The binder covered a patch of strands and neighboring loops on a DUF736 domain-containing protein from unclassified Chelativorans. This surface mixes aromatic, polar and charged side chains.

Target sequence: MAIILKFVRNEEGFSGSLKTLTLDRELLMLPVENPNPDSDTDYPEYRIWLANKHGPFGAAWKRTGEQAGTGYNILLEDPMFGSPIRGHMFQTDEQGQTWSVRWFPPKKQPKQD

Starting binder, 66 residues: GPLTPEEFRRVLIRAIEEGRRNRGNKAAHQRLIDELVAAAEMVDMDEDNEDLEDAFFDLMNELLHA

Backbone model:
Amino acid sequence: MAIILKFVRNEEGFSGSLKTLTLDRELLMLPVENPNPDSDTDYPEYRIWLANKHGPFGAAWKRTGEQAGTGYNILLEDPMFGSPIRGHMFQTDEQGQTWSVRWFPPKKQPKQD
Amino acid sequence: GPLTPEEFRRVLIRAIEEGRRNRGNKAAHQRLIDELVAAAEMVDMDEDNEDLEDAFFDLMNELLHA
Repeated sequence: MAIILKFVRNEEGFSGSLKTLTLDRELLMLPVENPNPDSDTDYPEYRIWLANKHGPFGAAWKRTGEQAGTGYNILLEDPMFGSPIRGHMFQTDEQGQTWSVRWFPPKKQPKQD
Repeated sequence: GPLTPEEFRRVLIRAIEEGRRNRGNKAAHQRLIDELVAAAEMVDMDEDNEDLEDAFFDLMNELLHA
């Protein structure tokens, strides 16, 4: 299970670190307001930015299904790879301060073994 | 190195037993959560292991709410 991103709750939203073999980047999840709540658009609850103010590079939608786990569905685009990454952001402490993101790799893997 | 799905299953079983032994101990539950997350980071699971993924999230939910 690929969990490579952790977020901590703070006053404006969430902040976290994306750590991989080649990356160590700070991310911010900042709330967005749906300007047209009556519209049919599927509007995210958060957008995801790099802390250096580049972005947005992603978004988060609240999970509403009966599947195991609650939290957010995450979409993150990485210009370095050109492929969007999808994940499930779930709570990892009782107070809701720490969160982790589980990534789903693309179904079409470049190779196996 | 990475964990197999079978090794991860054993981690889940031990964490269930440890959670049971430590009911009401919030610090112990948090340590178990941290260990589960660390193990999940190391396991190579795909769609063939949906039962393990479901068990992981069920256990996480129980530890957070117990």

All structures and binding effects here were computed and await experimental testing. Each round's swaps were made in the binder, starting from the best design so far.

Round 1 tried L64V in helix 3, where leucine had rested on target Q91 and D93. The swap was predicted to be inconsequential for binding and was not kept. Valine retained both contacts and added target T92, so a smaller nonpolar side chain apparently sufficed.

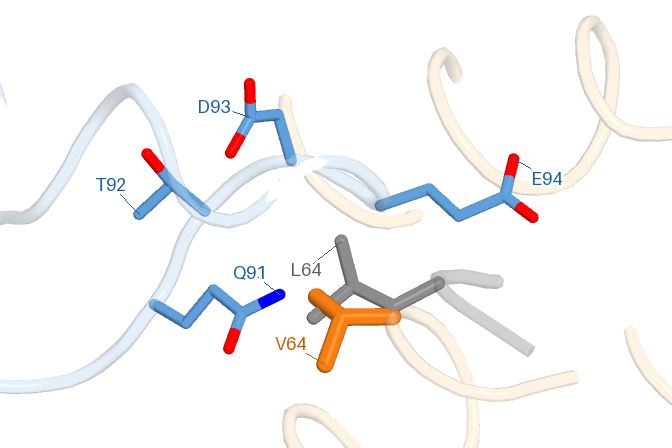
L64V beside target Q91, T92, D93 and E94, with the old side chain gray, the new one orange and target residues blue. Here and below, any dashes link polar atoms that lie close in one sampled model; the text goes by what most predictions agree on, which may be fewer bonds.

Round 2 combined E41K, M60R and L64N. E41 had touched target I3 and formed a salt bridge with target K6, M60 had lain against target F90 and T92, and L64 against Q91 and D93. The modeled binder became far less sticky, and no reliable pose emerged. Charge reversal and lost nonpolar packing were both plausible causes.

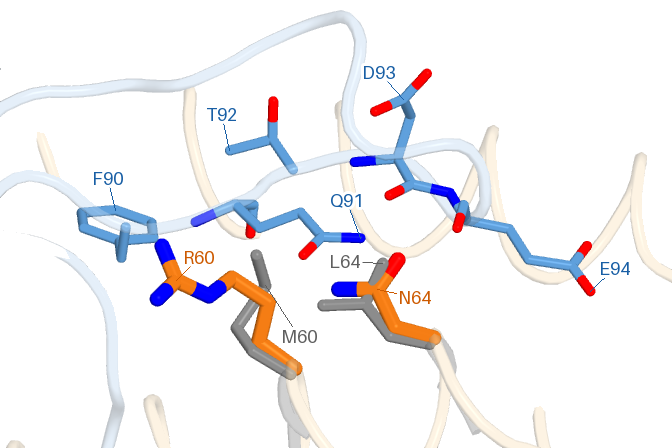
M60R and L64N overlaid on the earlier pose, near target F90 through E94.

Round 3 made Q30M, V43I and D54N. Q30, in helix 2, had hydrogen-bonded to the target's T92 backbone and touched D93. Loop residue V43 had paired backbones with target M1, while D54 had no stable partner. The swaps shifted predicted binding very unfavorably, leaving the pose uncertain. Methionine cannot reproduce glutamine's hydrogen bond, although that swap was not isolated.

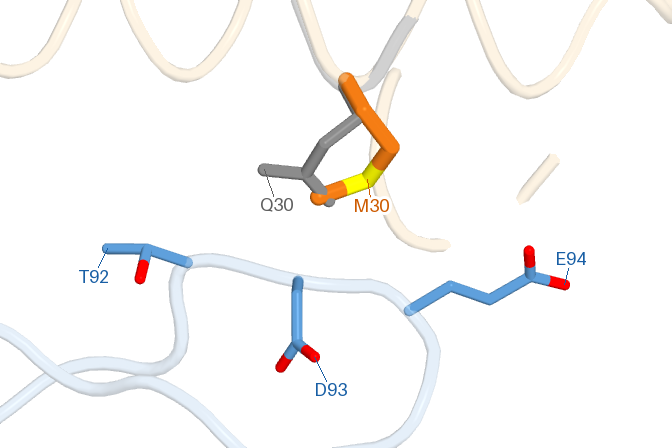
Q30M overlaid on the earlier pose, near target T92, D93 and E94.

Round 4 introduced L64K, replacing the leucine against target Q91 and D93. Predicted affinity was severely compromised, with no dependable pose. Despite the acidic target residues nearby, this position seemed to need nonpolar packing more than a positive charge.

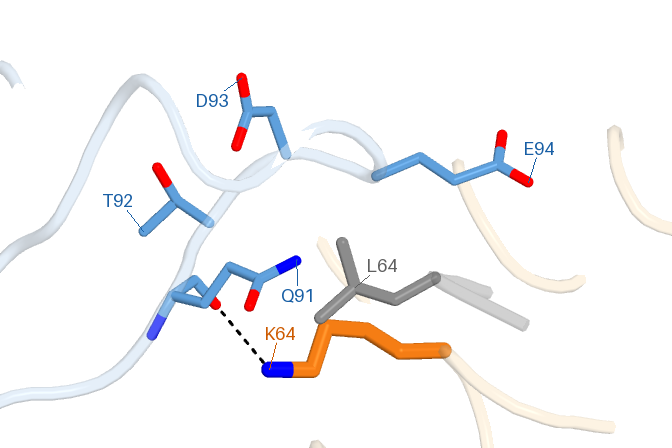
L64K beside target Q91 through E94.

Round 5 tried F57L in helix 3, whose ring had contacted target A68, H88, F90 and R102. The calculation suggested much better binding, making this the best design so far. Leucine touched target R63, H88 and F90, and the binder shifted. Its Q30 and I33 lost target T92, but its V43 backbone bonded to target R102 and its D46 reached target P105 and K107. The smaller side chain may have allowed this new seating.

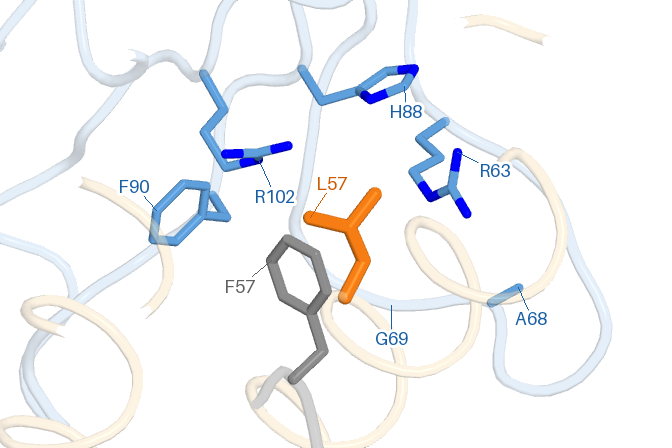
F57L among target R63, A68, H88, F90 and R102.

Round 6 combined A40S, E50L and E53N. The A40 backbone had hydrogen-bonded to target R102, and E50 had touched target F104. E53 had contacted target H88 and F104 and formed a salt bridge with R102. The set was predicted to be very harmful to binding. S40 merely touched R102, L50 grazed F104, and N53 hydrogen-bonded to H88 and R102. Neutral asparagine may have been a poor substitute for the charge pair, though all three swaps could have contributed.

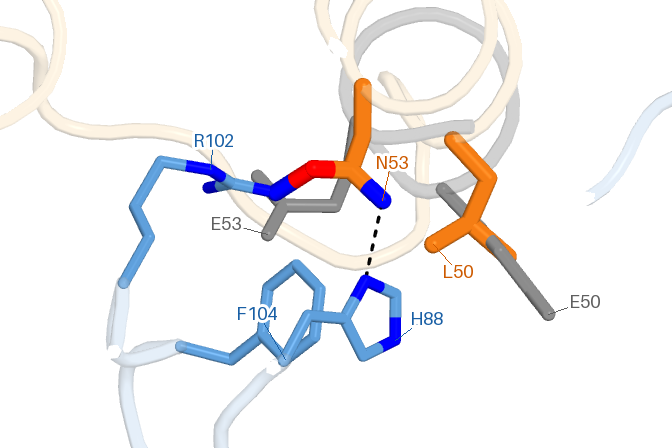
E53N and E50L near target H88, R102 and F104.

Round 7 made the loop swap E47Y. Glutamate had touched target P106 and shared a backbone hydrogen bond with P105. The binder was expected to be far less sticky. Tyrosine lay against target K107 instead, suggesting that the bulky ring had pulled the loop off its backbone pairing.

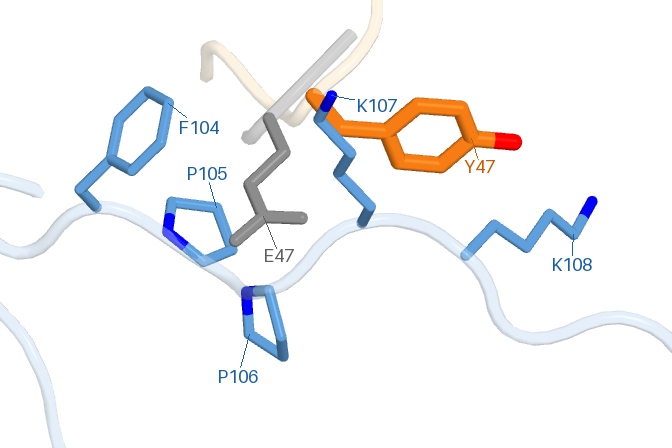
E47Y beside target F104 through K108.

Round 8 placed A40Q in helix 2, where alanine's backbone had bonded to target R102. Computed binding shifted sharply for the worse. Glutamine settled against target F90, and both binder 40 and V43 lost their backbone bonds to R102. The longer side chain may have fitted poorly in this seating.

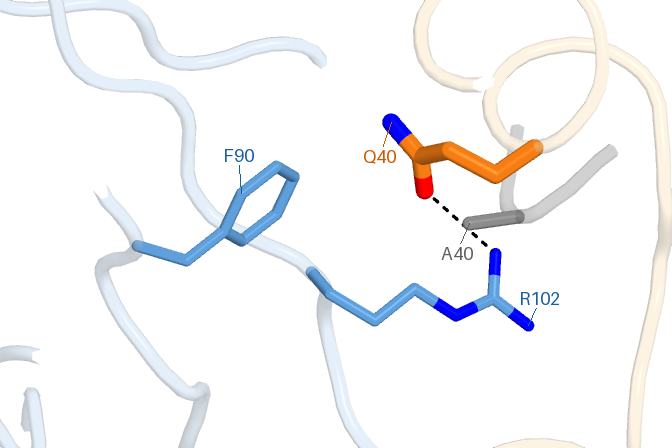
A40Q near target F90 and R102.

Round 9 introduced A40Q, L57F and L64V together. A40 had bonded to target R102, L57 had touched target R63, H88 and F90, and L64 had touched Q91 and D93. Predicted affinity improved, and all three swaps were carried forward.

The binder shifted again. Q40 hydrogen-bonded to target R102 through both backbone and side chain, F57 met H88, F90 and R102, and V64 covered Q91 through D93. Binder Q30 and I33 regained target T92. Set against round 8, this suggested that glutamine's value depended on the accompanying residues and the pose.

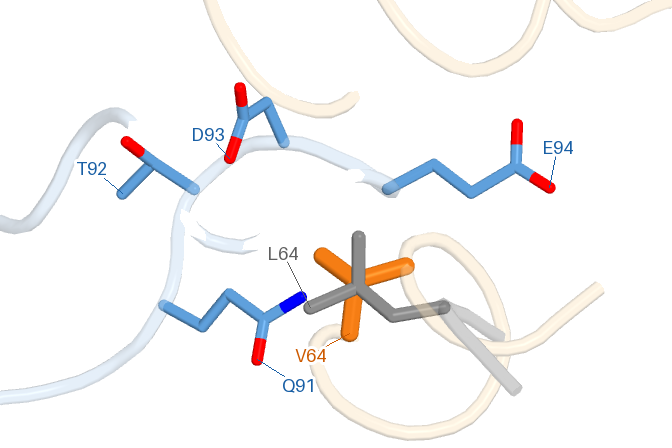
L64V beside target Q91 through E94.

Round 10 tried E53A, replacing the helix 3 glutamate that formed a salt bridge with target R102. Modeling suggested much poorer binding. Alanine scarcely reached the arginine, and binder Q40 lost its backbone bond to it. This single swap implied that the charge pair helped hold the surrounding interface together.

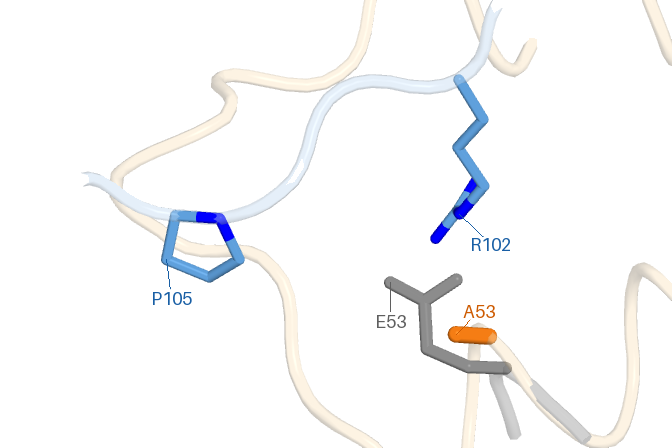
E53A near target R102 and P105.

Round 11 combined E47I, F57L and V64M. E47 had only brushed target P106 through K108, F57 had contacted H88, F90 and R102, and V64 had covered Q91 through D93. The combination was predicted to be very harmful. I47 grazed target P105 and M64 kept valine's partners, but L57 retained only F90, and binder Q30 lost T92. Unlike in round 5, leucine may have left a gap, though the other swaps clouded that inference.

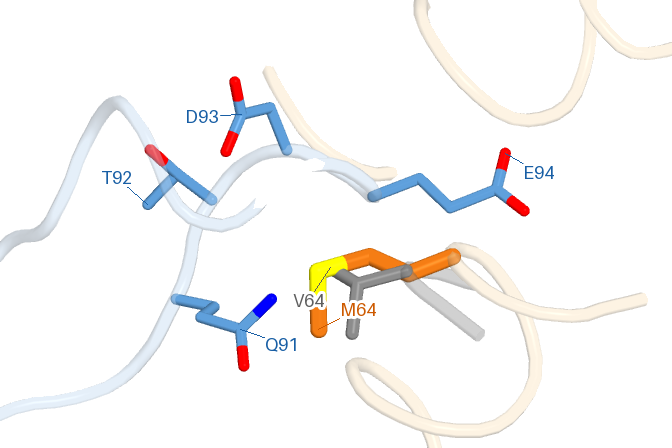
V64M beside target Q91 through E94.

Round 12 made E47K, M60Q and N61M. E47 had skimmed the target's P106 to K108 loop, M60 had rested on target F90 and T92, and N61 had no lasting contact. The modeled binder was far less sticky and had no trustworthy pose. Lysine near target lysines, or a polar amide against F90, could have been responsible.

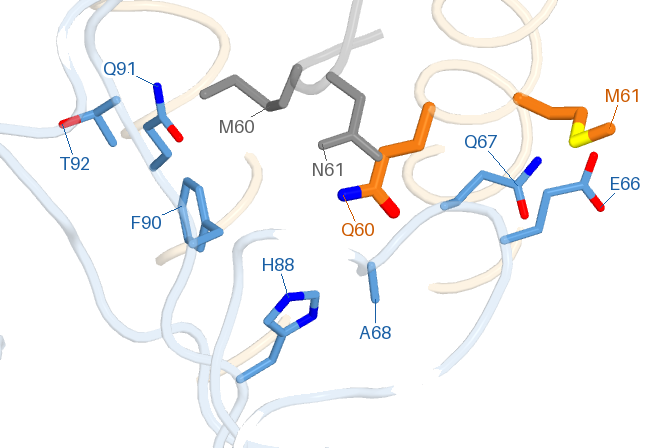
M60Q and N61M overlaid on the earlier pose, near target Q67, H88, F90 and T92.

Round 13 brought in K26G, Q40M and E53P. K26, in helix 2, had formed a salt bridge with target E94, while Q40 and E53 had held target R102. Predicted binding shifted very unfavorably, and the pose was unresolved. The swaps removed three polar partners, and glycine and proline may also have weakened the helices.

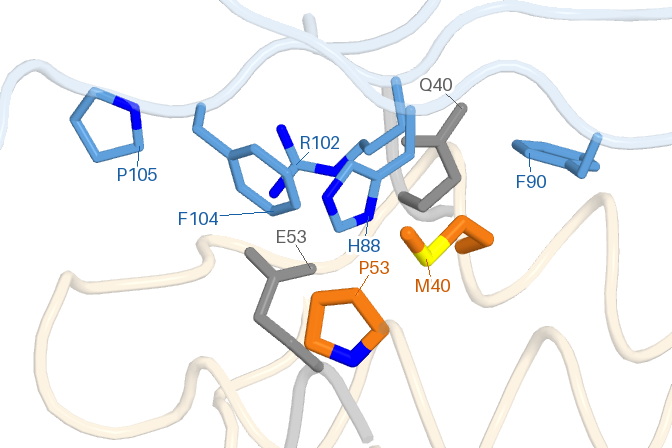
Q40M and E53P near target H88, F90, R102 and F104.

Round 14 introduced I33E, E53L and M60P. I33 had touched target T92, E53 had paired with R102, and M60 had covered F90 and T92. Expected affinity was badly compromised, with no convincing pose. A buried charge, the missing salt bridge or a proline within helix 3 might each have contributed.

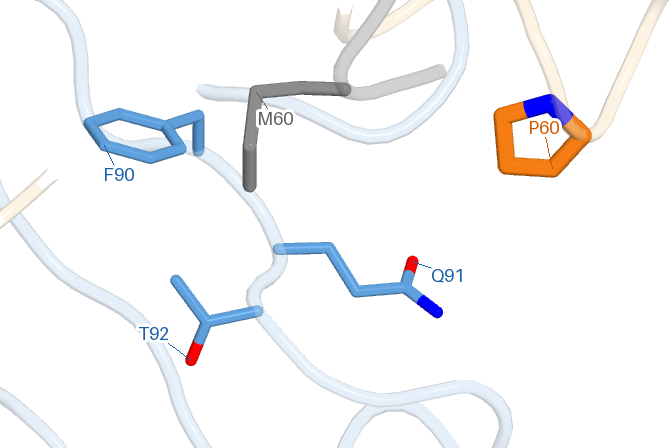
M60P overlaid on the earlier pose, near target F90, Q91 and T92.

Round 15 tried V43A at a loop position that now only brushed target R102. The calculation suggested essentially unchanged binding, and valine was retained. Alanine made similarly slight contact, so this side chain probably contributed little.

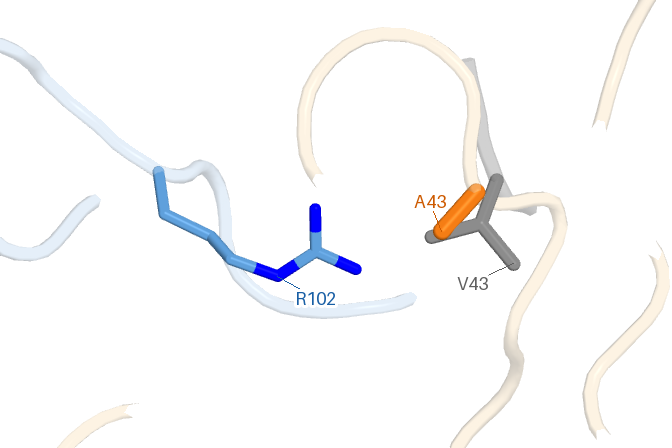
V43A near target R102.

Round 16 combined E47Q, F56L and H65Y. F56, in helix 3, had lain against target F90 and R102. E47 had lightly touched target P106 through K108, and H65 had grazed target T70 and Q91. The set was predicted to be very harmful, and no pose could be assigned reliably. Losing the F56 ring was a plausible but unisolated cause.

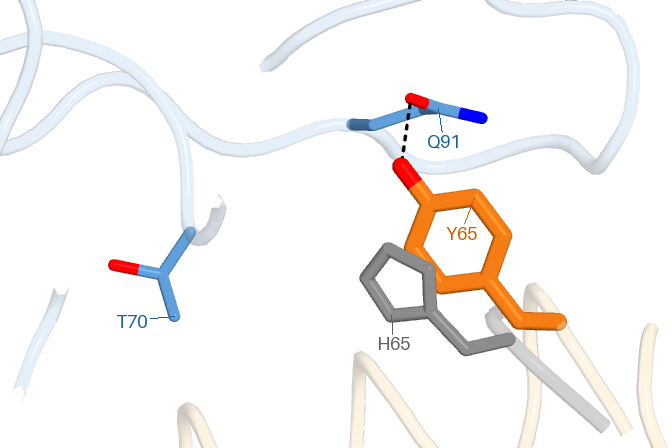
H65Y near target T70 and Q91.

The best design overall came from round 9. It differed from the start only by A40Q and L64V, and was predicted to bind far better, with a confidently modeled interface.

Final binder: GPLTPEEFRRVLIRAIEEGRRNRGNKAAHQRLIDELVAAQEMVDMDEDNEDLEDAFFDLMNELVHA

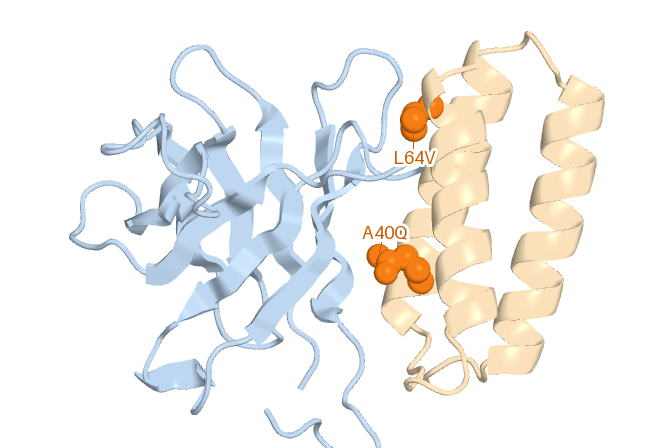
The final complex, with the target pale blue, the binder pale orange and side chains differing from the start as orange spheres.

The predictions favored a nonpolar core, with binder I33, V37, F56, F57 and M60 covering target F90 and T92, and leucine or valine at binder 64. They favored an acid at binder 53 facing target R102, joined by glutamine at 40 when F57 and V64 were present. Leucine at 57 suited a different pose.

Around this core, the favored design hydrogen-bonded Q30 to the target's T92 backbone and paired binder K26, E41 and D48 with target E94, K6 and K108, respectively, though these contacts were not tested singly. The predictions argued most directly against alanine at binder 53, lysine at 64 and tyrosine at 47, and more tentatively against polar residues at 60 or prolines in helix 3.